The starting design is a 63-residue minibinder that lays two helices against its target, a preprotein translocase sequence from Gammaproteobacteria.

Target: MPDTPLTHRQLAARLGRDTLAAVVSDFYDRVQHDVDLAPTFAHVRDWAEVKARITHFWWLDLGGERYRDDVYNPHTVHRHVGAQPEQVAPWLRLFEATVHDHLPPDLAEIWLTRVRRMADWVRTELQDPTPRPGRAADLSR

Starting design: SEEEFRRLWRAFEDSMIANNELADEAIESGASQETRDAIEELGGEAFTYYFRRFRELAERAAQ

Predicted complex (target, then binder):
Amino acid sequence: MPDTPLTHRQLAARLGRDTLAAVVSDFYDRVQHDVDLAPTFAHVRDWAEVKARITHFWWLDLGGERYRDDVYNPHTVHRHVGAQPEQVAPWLRLFEATVHDHLPPDLAEIWLTRVRRMADWVRTELQDPTPRPGRAADLSR
Amino acid sequence: SEEEFRRLWRAFEDSMIANNELADEAIESGASQETRDAIEELGGEAFTYYFRRFRELAERAAQ
């Protein structure tokens, strides 16, 4: 009975690092050829490093144990979040397609629920005209 | 600076790991839905804080 939510540790264990790395690698290969997303990443010079860093990020987010001690400068990561809120939806659609191509539907949906929540946070922040402590503006959203 | 980005990124990772551990402990202990929702909200607030800081640093670096 799936009434009890999975812990992060359980999700990481079910996915495994190798599967996670394969999904991330495929996604960024697709990103490089996507007409809507490729321009955002045009300045990336070391895709192998980007893939390795992003794989580790998702591994940690999913409850995996840290396995990289080399904390790379995250300038490349800043470009992942994009400068425009309109890029979040194409990003999410491509990510969902990639996850579904690698994972059975049940496992894919568990991970994608988390990804969608994070994408929502990103979209909201990119659309907020006053990221300062303007509570009245936040309430009017 | 690169050092500022590195420090901020490590803090972000540590915050995410800590929040995940709290969430897992809450699930395993049978905490109320209210408690689990509060932990998720805290995680979202932390994510938002670091996202803003990374945007600010990226903007300054683009100057």

The binder's first helix runs past target F57, L60 and R66 toward target T7 and H8. Its second helix covers target R117, M118, W121, V122 and E125. Every structure and binding outcome here comes from computation, not experiment. Each mutant carries substitutions in the binder and is compared with the template, the best design up to that point.

Can E to D at position 2, with F to I at position 12, be regarded as beneficial? No, the pair is predicted to be inconsequential. Either acid at position 2 only grazes the target. I12 gives up most of the phenylalanine's contact with target F57, suggesting that this ring contact is dispensable.

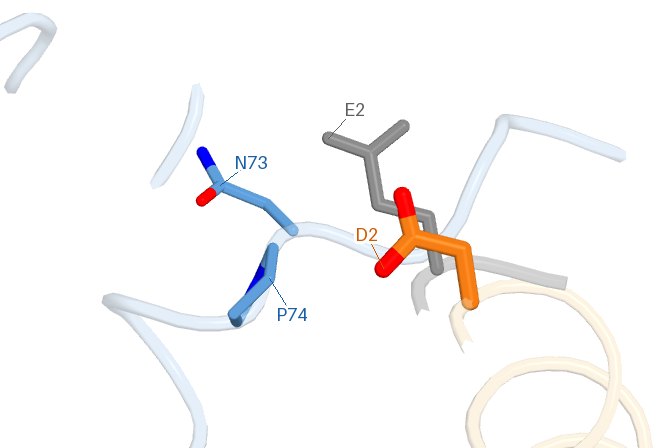
E to D at position 2 near target N73 and P74, with the old side chain gray, the new one orange and target residues blue. Here and below, any dashes link polar atoms that lie close in one sampled model; some don't hold up in repeat predictions, and the text doesn't count them.

Is the mutant with E to D at position 40 and G to P at position 44 a poorer binder? Yes, it is predicted to be poorer. The shorter D40 loses both the packing and the salt bridge with target R117. P44 gains contact with target W121, but proline tends to disrupt helices, so either substitution could be responsible.

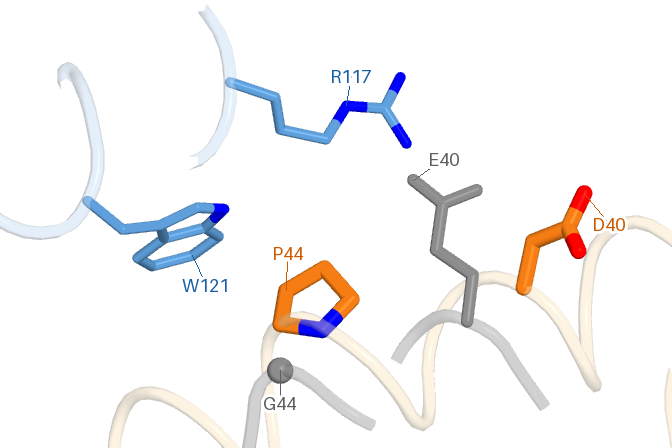
E to D at position 40 and G to P at position 44, with target R117 and W121.

Does A to Y at position 23 bring about stronger binding? No, predicted binding matches the template. The tyrosine rests against target H8, which alanine hardly reaches, while binder E40 loses its packing against target R117. The gain and loss may cancel.

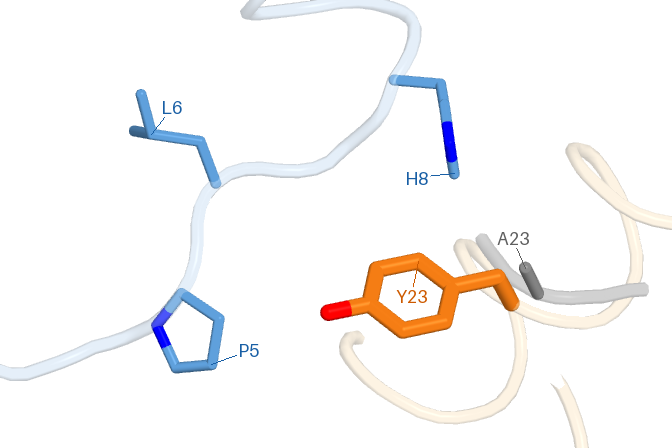
A to Y at position 23, with target P5, L6 and H8.

How does the mutant with F to L at position 12 and E to I at position 40 compare? It is predicted to outperform the template, and replaces it. L12 only brushes target F57. I40 gives up the salt bridge but stays against target R117, whose long carbon chain may suit a nonpolar neighbor. Neither substitution is tested alone, so the credit cannot be divided.

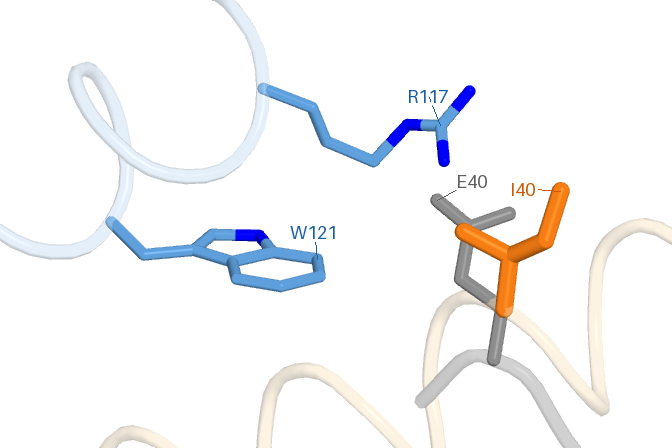
E to I at position 40, with target R117 and W121.

Is G to R at position 43 enhancing, neutral or detrimental for predicted affinity? Enhancing, and this mutant becomes the template. Glycine scarcely meets target W121. Arginine lies against that ring, forms a salt bridge with target D61 and hydrogen bonds to its backbone. These gains apparently outweigh the nearby positive charge of target R114.

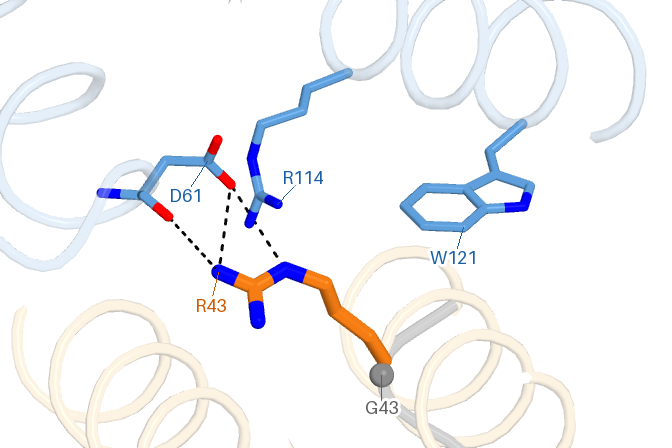
G to R at position 43, with target D61, R114 and W121.

Can R to A at position 43 be regarded as beneficial? No, it is predicted to be detrimental. Alanine loses the bonds to target D61 and most contact with target W121. It favors helices, so arginine's advantage over glycine probably goes beyond steadying the helix.

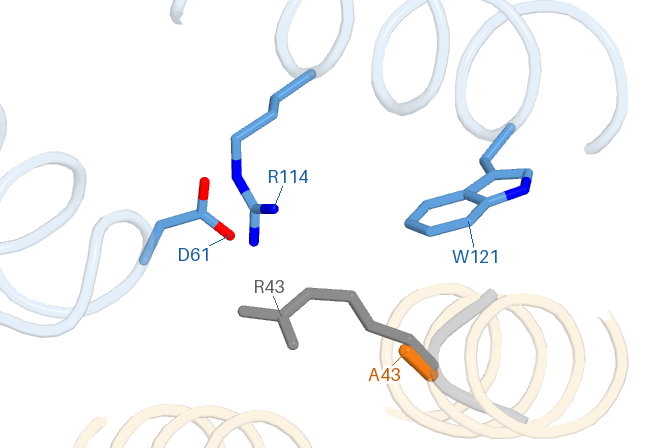
R to A at position 43, with target D61, R114 and W121.

Is the mutant with W to H at position 9 a poorer binder? No, it is predicted to be equivalent. Tryptophan leans on target F57, whereas histidine makes no lasting contact. As at position 12, a large ring beside that target residue seems optional.

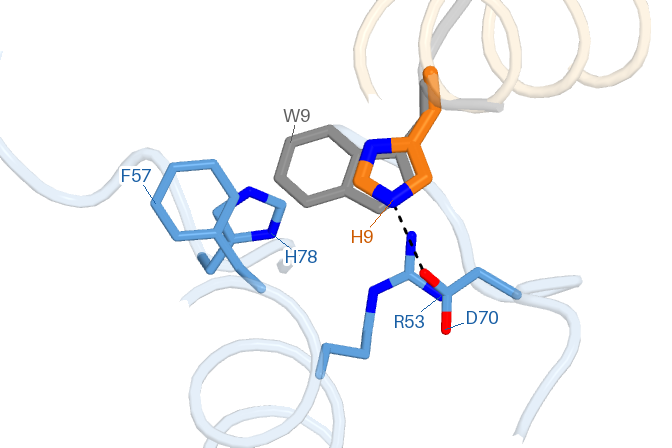
W to H at position 9, with target R53, F57, D70 and H78.

Does I to L at position 17, with N to E at position 20, bring about stronger binding? No, predicted binding weakens greatly. L17 keeps the contact with target L60. E20 still bonds to target H8 and gains a salt bridge with target R114, but it loses the hydrogen bonds to the backbone of target L60 and D61 and puts a negative charge near D61. Binder D24 also loses its bonds to target H8. Position 20 is the likelier cause, since glutamate lacks asparagine's hydrogen-bond donor, but it is not isolated.

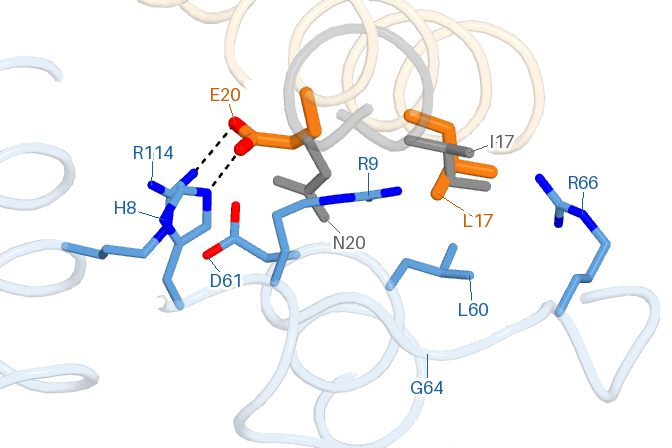
N to E at position 20 and I to L at position 17, with target H8, R9, L60, D61, G64, R66 and R114.

How does E to L at position 2 affect the binder? It probably matches the template in predicted binding. Glutamate touches target Y72 and P74 in this template, and leucine keeps only P74. This end of the helix appears indifferent to charge.

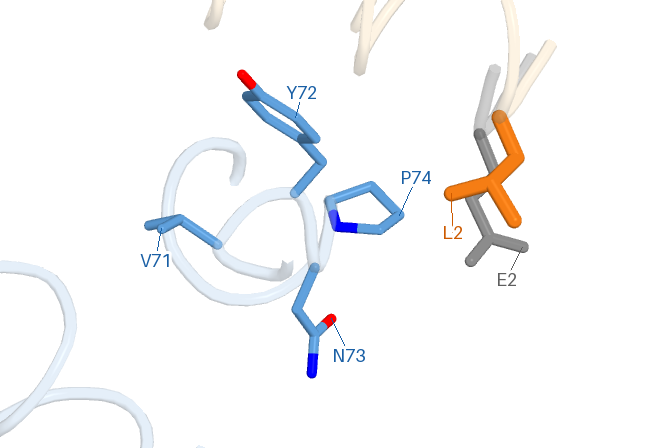
E to L at position 2, with target V71, Y72, N73 and P74.

Is E to D at position 13, with R to L at position 55, enhancing, neutral or detrimental? Neutral, as modelled. The acid at position 13 stays against target L60 and switches its salt bridge from target R66 to R53. Position 55 trades target V81 for R132. Exchanging contacts for similar ones may explain the tie.

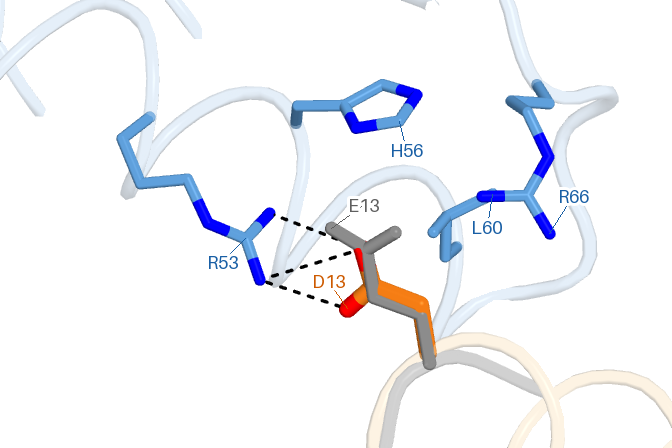
E to D at position 13, with target R53, H56, L60 and R66.

Can F to D at position 47, with R to I at position 52, be regarded as beneficial? No, it is predicted to be strongly detrimental, and the binder shifts to a different pose. F47 covers target M118, W121 and V122, whereas D47 pairs with target R114 and R117, close to the like charge of target D61. I52 loses arginine's packing and salt bridge with target E125. The new salt bridges apparently cannot replace both lost anchors.

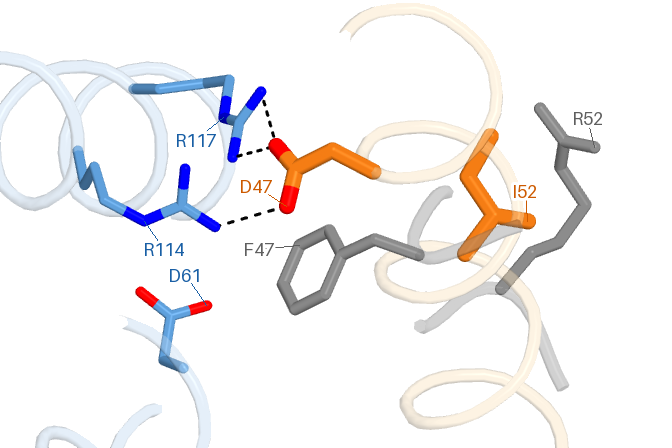
F to D at position 47 and R to I at position 52, with the old binder laid onto the new pose and target D61, R114 and R117.

Is the mutant with E to D at position 28 a poorer binder? No, the two are expected to bind about equally. Glutamate only skims target T7, while aspartate forms a salt bridge with target R9. Charge pairs at an interface's edge often add little, because water competes for them.

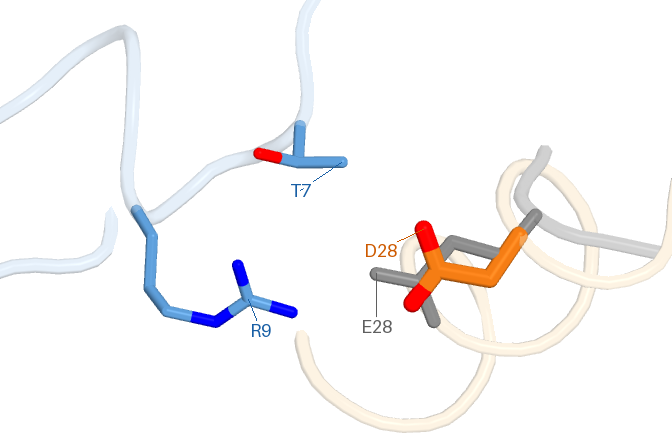
E to D at position 28, with target T7 and R9.

Does R to I at position 43 bring about stronger binding? No, computed binding weakens. Isoleucine keeps contact with target W121 but cannot bond to target D61. Together with glycine and alanine, this suggests that reaching D61 is central to arginine's advantage.

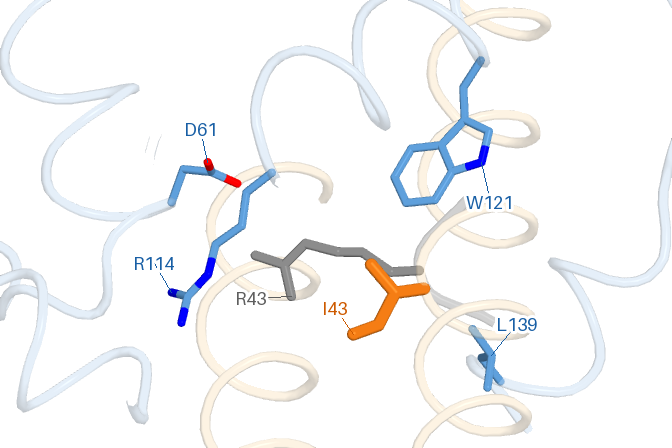
R to I at position 43, with target D61, R114, W121 and L139.

How does F to W at position 54 affect the binder? Its predicted binding is about level with the template's. Both rings make only glancing contact with target V81, so the extra bulk appears to go unused.

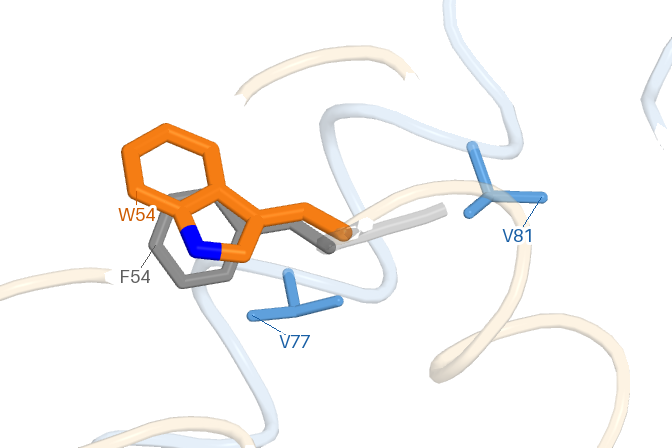
F to W at position 54, with target V77 and V81.

Is A to Y at position 23, with F to L at position 51, enhancing, neutral or detrimental? Enhancing, by prediction, and the mutant becomes the template. Y23 again settles against target H8. L51 keeps target V122 and E125 but releases V81 and L126. Elsewhere, binder R36 meets target P5 and binder R55 meets target E125. The smaller leucine may let the helix seat better, but since Y23 was neutral alone only in an earlier template, the gain may need both substitutions.

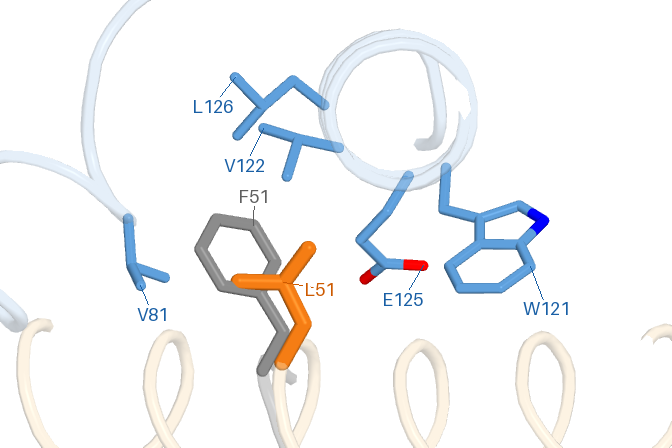
F to L at position 51, with target V81, W121, V122, E125 and L126.

Can M to Q at position 16, with R to A at position 43, be regarded as beneficial? No, the predicted harm is large. Q16 keeps target F57 and hydrogen bonds to target D61, but loses methionine's packing against L60 and D61. A43 again forfeits the salt bridge with target D61. The drop exceeds that for A43 alone in an earlier template, hinting that position 16 prefers a nonpolar side chain.

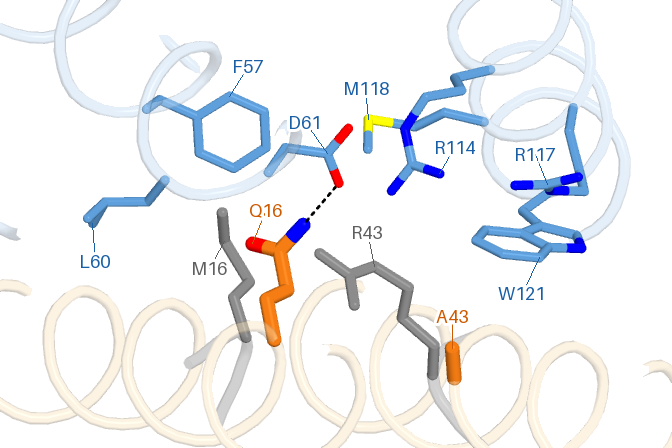
R to A at position 43 and M to Q at position 16, with target F57, L60, D61, R114, R117, M118 and W121.

Is the mutant with I to E at position 40 and R to A at position 43 a poorer binder? Yes, it is predicted to be far poorer. E40 regains the salt bridge with target R117 but lacks isoleucine's packing, while A43 loses target D61 and most of W121. This drop also exceeds the earlier one for A43 alone, consistent with packing mattering more than charge at position 40.

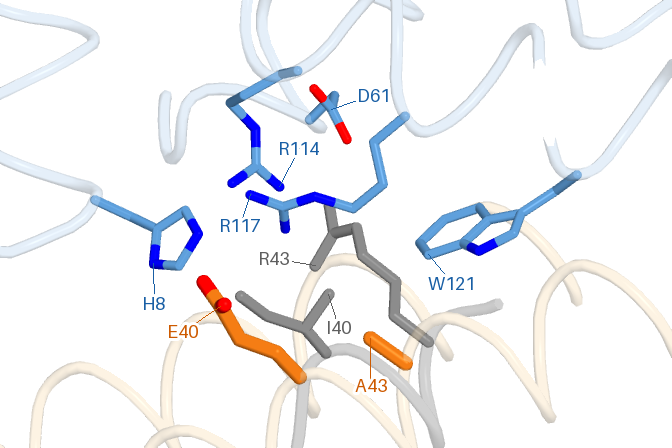
R to A at position 43 and I to E at position 40, with target H8, D61, R114, R117 and W121.

Does D to S at position 24 bring about stronger binding? No, predicted binding weakens sharply. Aspartate sits against target T7 and H8 and hydrogen bonds to both the backbone and side chain of H8. Serine bonds to target R9 instead. Binder N20 also loses target H8, and binder I27 loses target P5, so D24 seems to hold this whole region in place.

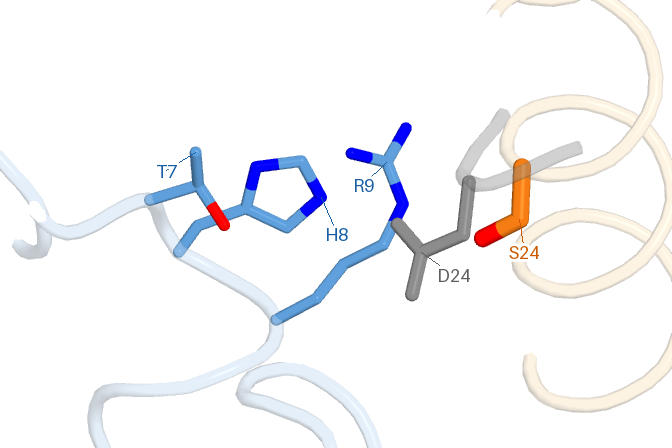
D to S at position 24, with target T7, H8 and R9.

The best design overall carries F to L at position 12, A to Y at position 23, E to I at position 40, G to R at position 43 and F to L at position 51. It is predicted to bind far better than the start, with a confidently modelled interface.

Final design: SEEEFRRLWRALEDSMIANNELYDEAIESGASQETRDAIIELRGEAFTYYLRRFRELAERAAQ

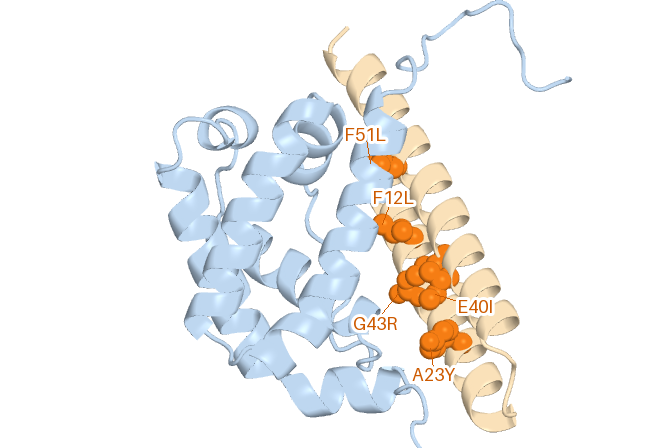
The final complex, with the target pale blue, the binder pale orange and side chains that differ from the start as orange spheres.

For this target, the predictions favor two positions most clearly: an aspartate at binder position 24 to hydrogen bond with target H8, and an arginine at 43 to reach target D61 while lying against W121. Paired substitutions give less certain support to a neutral hydrogen-bond donor at 20, nonpolar side chains at 16 and 40, an aromatic ring at 47 over target M118, W121 and V122, and a positive charge at 52 for target E125. Leucine at 51 is favored in company with tyrosine at 23. Positions 2, 9, 12, 13, 28, 54 and 55 tolerate the substitutions tried.

The predictions argue against serine at 24 and against small or purely nonpolar residues at 43. They also suggest caution with acids at 20, 40 and 47 and with proline at 44. A new salt bridge is not enough when it costs packing or backbone hydrogen bonds.